A nanobody against an H-type lectin domain-containing protein from Aeromonas

The starting design is a nanobody of 112 residues that sits mostly against loops of its target, an H-type lectin domain-containing protein from Aeromonas. All structures and outcomes described here are computed predictions, and none comes from an experiment.

The target sequence, possibly a single domain of the protein: YRIGNCQSGMWKGVEKSLVLTGFATTNCVSWLDASQGICKIVPYVDIYFDESFSEPPNITASLSLPFPATTCSENVLDWFGYSVSDITKDGFRLHGGSSPGGSGCGIAGDSVAISRFGWLATGKKK

The starting nanobody: EVQLVESGGGLVQAGGSLRLSCVASGITIKKNSMAWYRQPPGNERDWVATINIFETVYADSVKGRFTVSRDNAKNTLYLQMNSLEPEDTATYYCWDLNRNIWGQGTLVTVSS

The two are predicted to dock like this:
Amino acid sequence: YRIGNCQSGMWKGVEKSLVLTGFATTNCVSWLDASQGICKIVPYVDIYFDESFSEPPNITASLSLPFPATTCSENVLDWFGYSVSDITKDGFRLHGGSSPGGSGCGIAGDSVAISRFGWLATGKKK
Amino acid sequence: EVQLVESGGGLVQAGGSLRLSCVASGITIKKNSMAWYRQPPGNERDWVATINIFETVYADSVKGRFTVSRDNAKNTLYLQMNSLEPEDTATYYCWDLNRNIWGQGTLVTVSS
């Protein structure tokens, strides 16, 4: 069977899928502790695709190694979180941070560190 | 491979100036959070300054004497150190916070 539509008696082909992926690290707008990569508010990064979707894609992300700098214990987390906003056919904004765990940090549990994310965008190709 | 390479260290008399460079390869640093740290002989690393796309922040001990800048065309981070004091003697490291990558360091010795 065929997927597509008919326009003016011509069969319009199936739209192709596009999958883009990459890595990005969020930035502090305002530092709580610049020596350890700690932000006052949830950091974000703007991501621009190197080719466009036909419409805004679906976005997923996951925390990625290596963890961005803290001078605290490596690879020890209490939590991480992210959200996405401003999704267009050309890019999106990723808001994301983590709370490093481990001894010697002295960081309050509601503090947020800059964090590296792997992201996946899936959608329709132009 | 990703590398940060510091240079520009050396021996300088108190009151003098040096400019350190940190050249990045294998990554583009222009939008990254970058820092300078220093390790005095026999001591732990001390934070010097951090720069990102929004601002630059300095440790109190270096404010007004040290300036961080970057040259995006050369993919290079700089530390301009003025009014050097013997207490500034240390190995200076550049640090990419986004990737958690350190350089090998460059030694600065300030003689009295």

Residues are numbered sequentially along each chain, not by an antibody scheme. The binder's CDR2 lies along the target loop that includes N27 to S35. Binder T50, N52, E55 and V57, along with S33 of CDR1, surround target W31, while I53 and F54 meet target N27. The framework joins in, with W47 against target A34 and S35, and Y37 hydrogen bonded to the S35 backbone. In CDR3, binder W95 and L97 rest on target A69, N98 on T25 and N100 on P68, and R99 lies near target R116.

Each mutant is compared with its parent, the best design up to that point, and is carried forward only if it does better. Mutations always refer to binder residues.

N52→D + R99→E is predicted to be severely damaging. In the parent, N52 hydrogen bonds to the backbone of target C28 and leans on W31, while R99 puts a positive charge near target R116. The mutant cannot be placed reliably, so it has no contacts to interpret. Glutamate might seem a natural partner for R116, but aspartate at 52 loses the amide's donor group and may be costly to bury. The two effects cannot be separated.

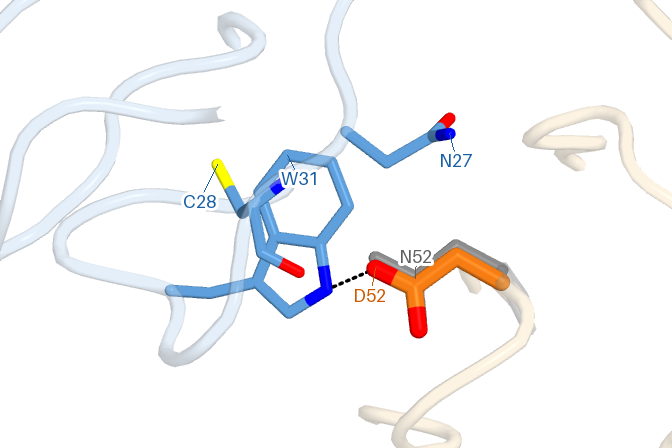
N52→D beside target N27, C28 and W31, with the old side chain in gray, the new one in orange and target residues in blue. Dashes in these pictures mark polar contacts in a single prediction; the description keeps to bonds found in a majority of the models.

S33→N + E55→S is expected to enhance affinity, and this mutant becomes the parent. Position 33 gives up its contact with target W31, instead touching I114 and hydrogen bonding to the T26 backbone. At 55, a glutamate that merely rested against W31 becomes a serine that hydrogen bonds to it. A small hydroxyl plausibly suits the edge of the indole better than a long charged side chain, although either mutation could account for the gain.

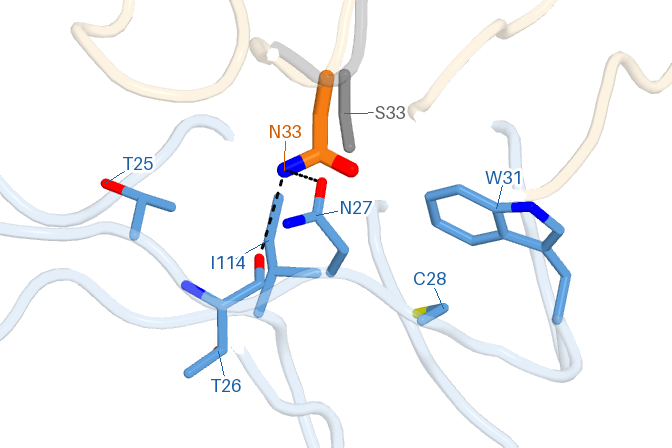
S33→N with target T25, T26, N27, C28, W31 and I114.

With T50→V + N52→S, predicted affinity falls sharply. Valine keeps threonine's contacts with target W31 and A34 but has no hydroxyl, and the hydrogen bond to the A34 backbone disappears. Serine at 52 still bonds to the C28 backbone and now also touches N27. Nearby, binder K31 and N33 gain contacts with the same loop, while F54 loses C28. The missing bond at 50 is a reasonable suspect, but the shorter residue at 52 may share the blame.

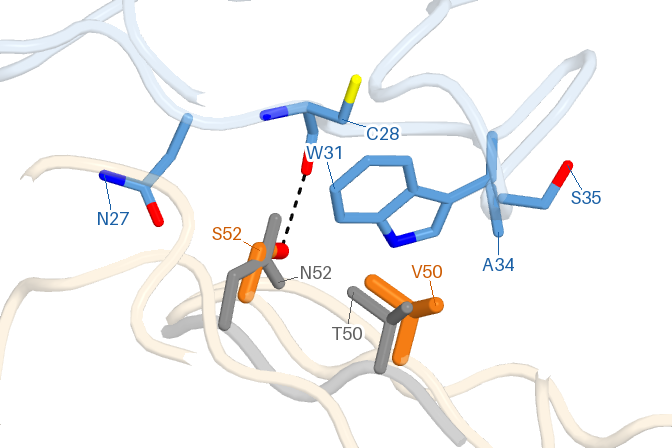
T50→V + N52→S with target N27, C28, W31, A34 and S35.

N33→T is predicted to be advantageous and is carried forward, so the parent now has T33 and S55. Threonine keeps the contact with target I114 but drops the hydrogen bond to the T26 backbone. That bond is evidently dispensable. The contacts do not show the source of the gain, though a compact side chain with a methyl group may be a better neighbor for isoleucine than an amide is.

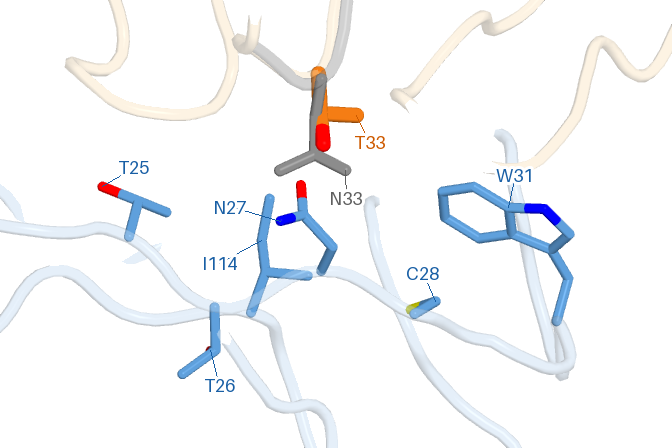
N33→T with target T25, T26, N27, C28, W31 and I114.

Under N98→Y, the modelled interface deteriorates badly. The parent's asparagine, in CDR3, touches T25 on a target strand. Tyrosine keeps that contact and extends to L65 and R116. Touching more of the target is not the same as fitting it, and the ring may be too bulky for this position.

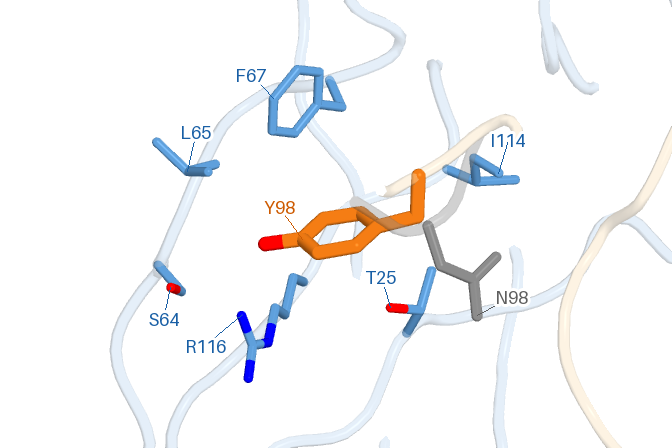
N98→Y with target T25, S64, L65, F67, I114 and R116.

T50→D is expected to reduce affinity greatly. Threonine fits against target W31 and A34 and bonds to the A34 backbone, whereas the aspartate mutant yields no trustworthy binding arrangement. A likely reason is that a carboxylate must shed water to sit between these nonpolar side chains and gets little in return.

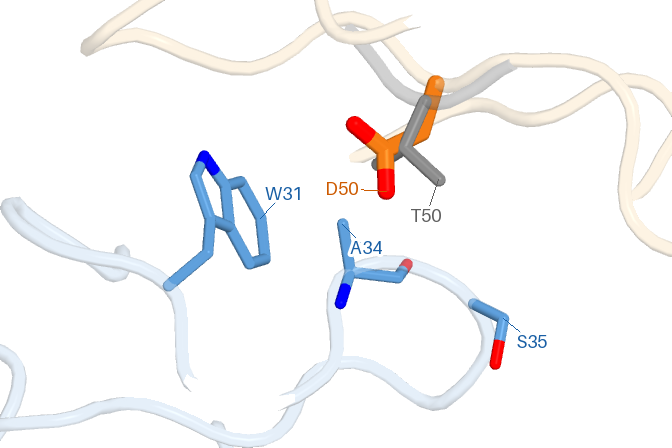
T50→D laid onto the parent's pose, with target W31, A34 and S35.

F54→Y is predicted to be tolerated, with no real gain, so the parent keeps phenylalanine. That CDR2 ring lies across target N27, C28 and V29 and reaches Y44 on a strand. Tyrosine covers the same loop residues but no longer touches Y44, which suggests that the loop is the more important part of this contact.

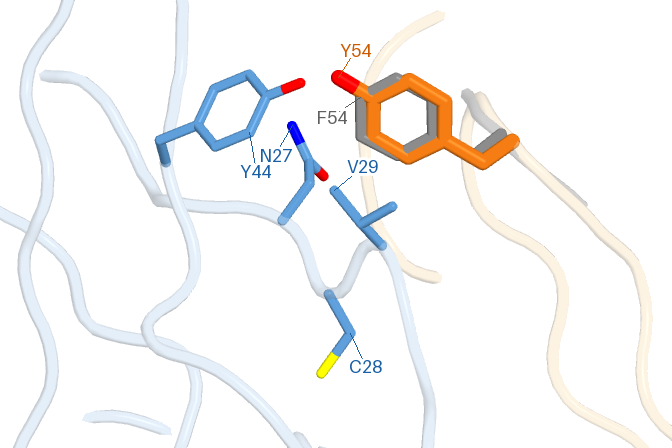
F54→Y with target N27, C28, V29 and Y44.

For K31→L + V57→F, predicted affinity drops steeply. Binder position 31, in CDR1, only grazes target N27 as either lysine or leucine. V57 touches both target W31 and A34, but phenylalanine keeps only A34. In CDR3, L97 gains a backbone hydrogen bond with target A69, and R99 moves away from R116. The large ring may fit poorly beside W31, though the leucine cannot be cleared.

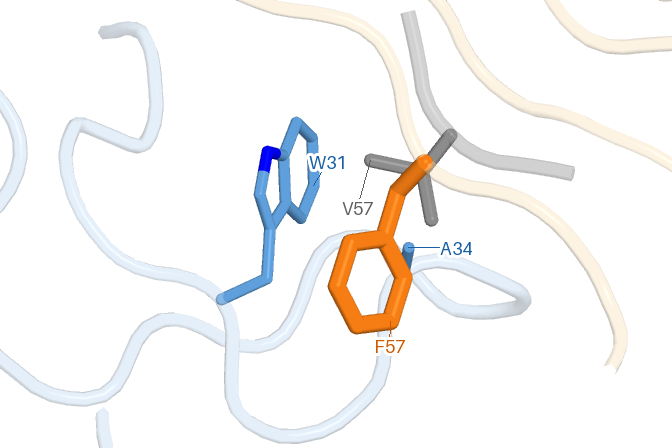
V57→F with target W31 and A34.

N52→M + N98→T is predicted to be highly damaging. The parent's asparagines meet target C28 and W31 at one end of the site and T25 at the other, and without them no dependable pose emerges. Methionine cannot reproduce the amide's hydrogen bond to the C28 backbone, which could matter, but this pair does not isolate that effect.

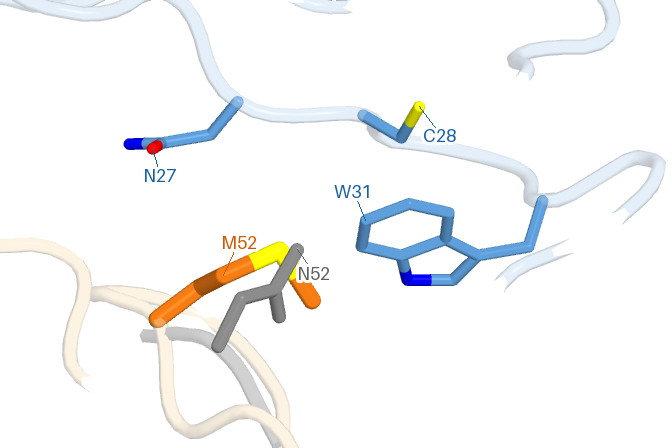
N52→M with target N27, C28 and W31.

The modelled interface deteriorates markedly with S55→L + N100→Y. Leucine still touches target W31 but cannot make serine's hydrogen bond to it. In CDR3, N100 of this parent rests on target P66, and tyrosine spreads over P66 and P68. Binder T33 also gains a hydrogen bond to target N27 and a contact with W31. Aromatic rings often stack well on proline, so the loss may come from the missing bond at 55, from excess bulk at 100, or from both.

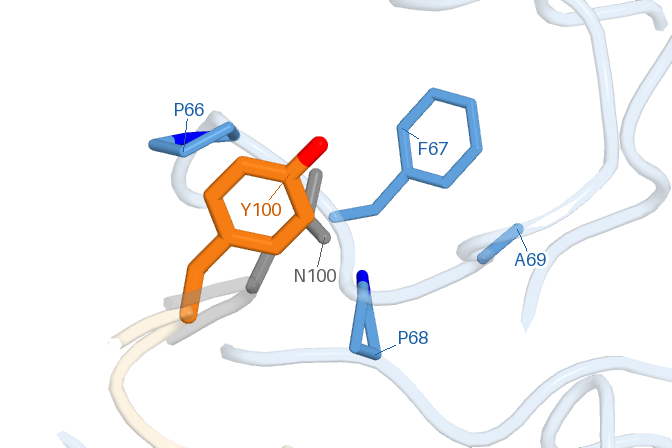
N100→Y with target P66, F67, P68 and A69.

N100→Q is expected to reduce affinity. The longer amide keeps target P66, adds P68 and hydrogen bonds to the F67 backbone. Binder T33 again bonds to target N27, and R99 leaves the vicinity of R116. These changes look favorable on paper and do not explain the result.

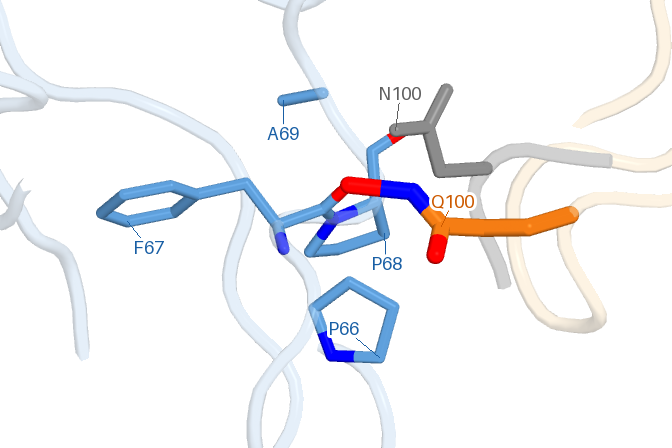
N100→Q with target P66, F67, P68 and A69.

Predicted affinity falls with F54→V. Where phenylalanine covers target N27, C28, V29 and Y44, valine only brushes C28 and V29. Since tyrosine is tolerated here, the position appears to need a broad side chain that can span the loop, and being hydrophobic is not enough.

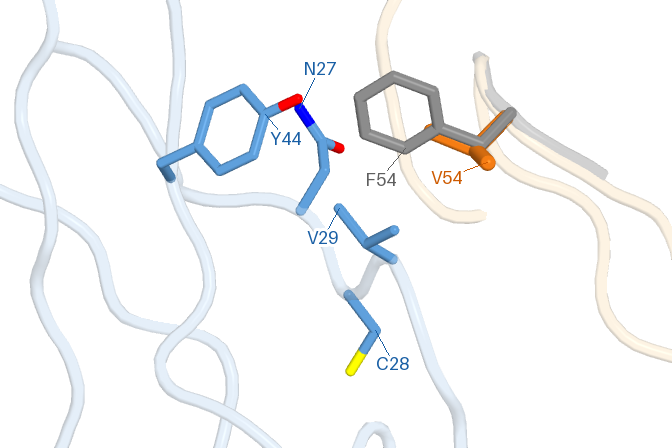
F54→V with target N27, C28, V29 and Y44.

R99→Q leaves predicted affinity essentially unchanged and is not adopted. The parent's arginine lies against target R116 despite their like charges. Glutamine removes that pairing and makes only glancing contact with P66. Perhaps the relief from repulsion is offset by the lost contact, or perhaps neither matters much.

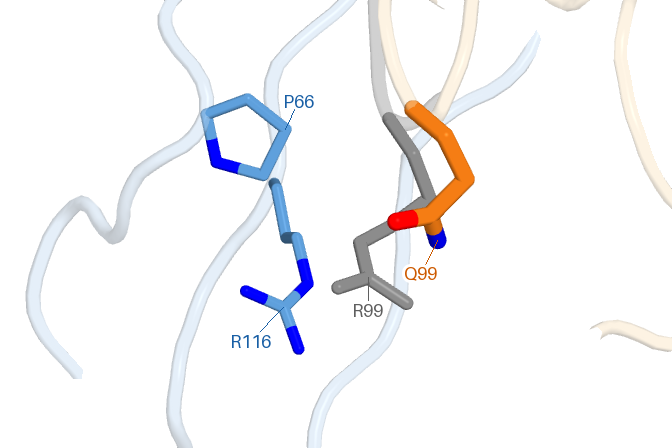
R99→Q with target P66 and R116.

With T50→I, the modelled interface deteriorates severely. Isoleucine is branched like threonine and still meets target W31 and A34, but it makes no hydrogen bond to the A34 backbone. This echoes the valine mutant, now with no second mutation to confuse matters. The hydroxyl probably counts, and the extra bulk may hurt too.

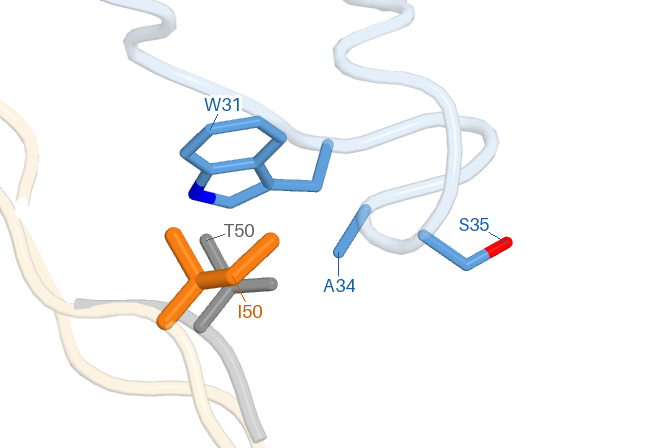
T50→I with target W31, A34 and S35.

I53→T + V57→I is expected to reduce affinity substantially. In CDR2, I53 rests firmly on target N27, which the smaller threonine hardly reaches. Isoleucine at 57 preserves valine's contacts with W31 and A34, and binder T33 gains a hydrogen bond to N27. Lost cover over N27 and crowding at 57 are both possible causes. As with phenylalanine, the larger residue at 57 comes with a partner mutation, so the case against it is circumstantial.

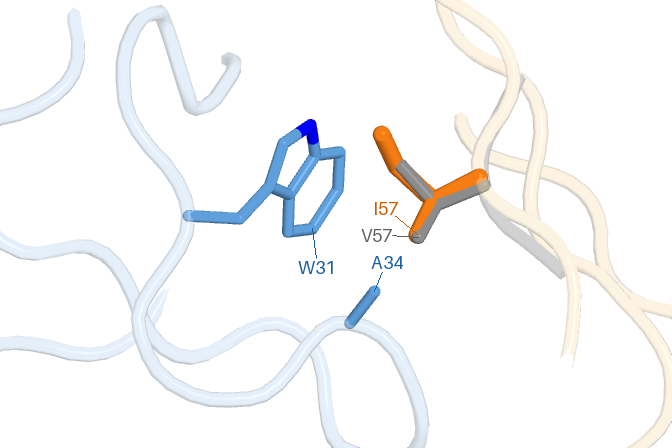
V57→I with target W31 and A34.

R99→N is predicted to be tolerated, about level with the parent, which stays as it is. Like glutamine, asparagine lets go of target R116 and just skims P66. The agreement between these neutral amides suggests that the neighboring positive charges are not a major net liability.

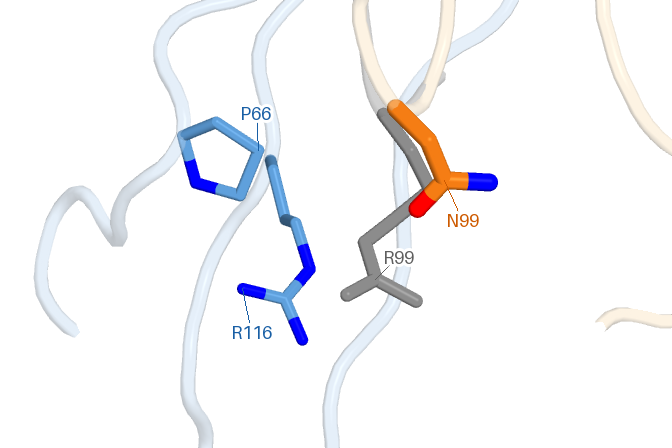
R99→N with target P66 and R116.

T50→S + N100→G lowers predicted affinity. Serine retains the contacts with target W31 and A34 and the hydrogen bond to the A34 backbone, and binder T33 picks up W31. Glycine loses P66 and has no lasting contact with the target. The decline is milder than with the other substitutions at 50, consistent with a small hydroxyl suiting that site. It could reflect the missing methyl group, the glycine, or both.

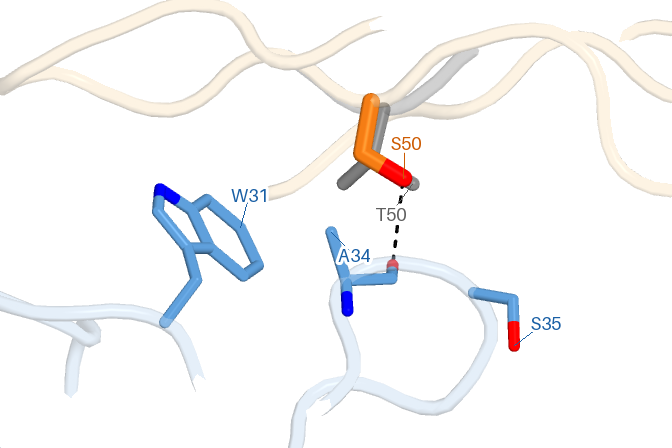
T50→S with target W31, A34 and S35.

T50→N is predicted to be strongly damaging. Asparagine still touches target W31 and A34 and even keeps the hydrogen bond to the A34 backbone. Binder V57 loses A34, however, while T33 gains W31 and a bond to N27, and L97 gains a backbone bond with A69. The hydrogen bond at 50 is therefore not sufficient. Shape seems to matter as well, and the larger amide may disturb the fit of its neighbors.

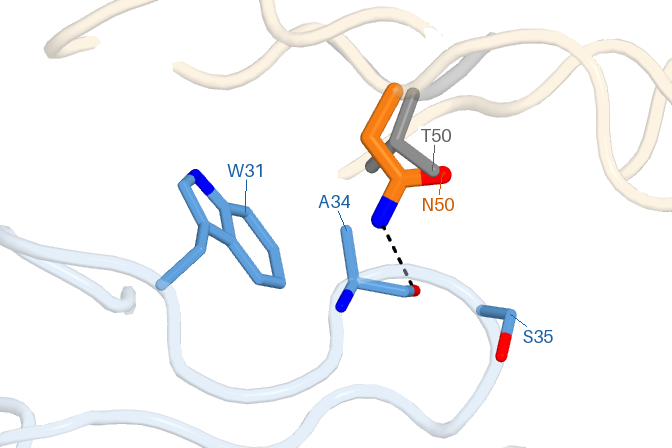
T50→N with target W31, A34 and S35.

Predicted affinity falls with N98→T. Both side chains touch target T25, so the contacts offer no explanation. With tyrosine also faring poorly, asparagine may be favored for its shape or for the CDR3 conformation it supports. The decline is smaller than for N52→M + N98→T, which implies that the methionine adds damage of its own.

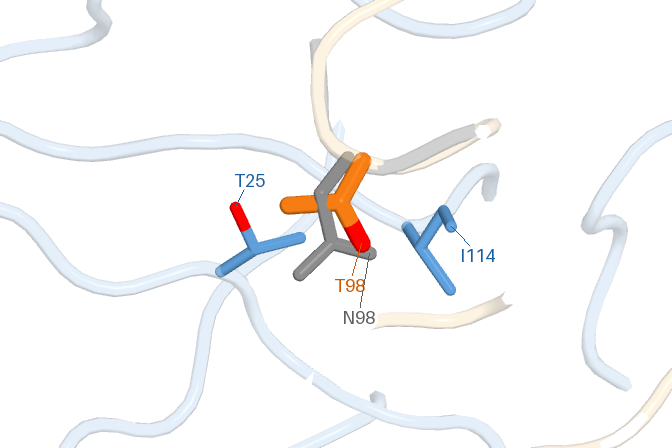
N98→T with target T25 and I114.

The best design overall carries S33→T + E55→S relative to the start. It is expected to bind more tightly than the starting nanobody, and its interface is modelled with confidence.

Its sequence: EVQLVESGGGLVQAGGSLRLSCVASGITIKKNTMAWYRQPPGNERDWVATINIFSTVYADSVKGRFTVSRDNAKNTLYLQMNSLEPEDTATYYCWDLNRNIWGQGTLVTVSS

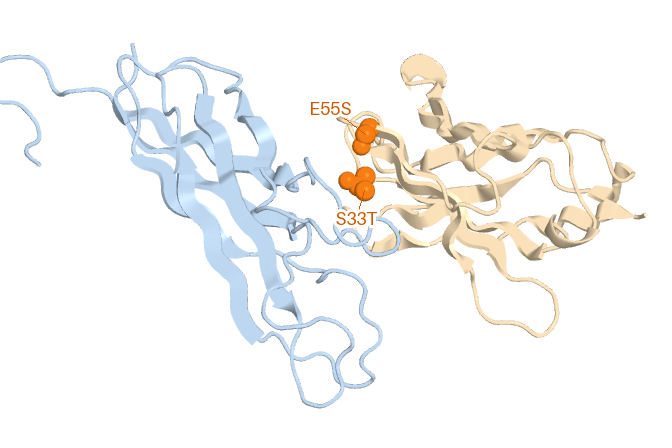
The final complex, with the target in pale blue, the binder in pale orange and the side chains that differ from the start as orange spheres.

The predictions favor a binder that closely fits the target loop around W31 and A34, backed by framework Y37 and W47. Binder position 50 is best as threonine, which combines small size with a hydrogen bond to the A34 backbone, and charged, purely hydrophobic or amide replacements are best avoided. Position 54 needs an aromatic ring over target N27 to V29, and 33 favors a compact threonine beside target I114. Serine at 55, bonded to W31, and N52, bonded to the C28 backbone, are worth keeping, as are I53 and V57, although the evidence for these comes only from paired mutations.

In CDR3, where W95 and L97 meet target A69 and I114, the predictions favor asparagine at 98 against T25 and at 100 against P66. Position 99 is permissive, accepting arginine, glutamine or asparagine. Above all, the predictions argue against enlarging side chains simply to collect contacts, since on this surface added contacts and hydrogen bonds often accompany weaker predicted binding.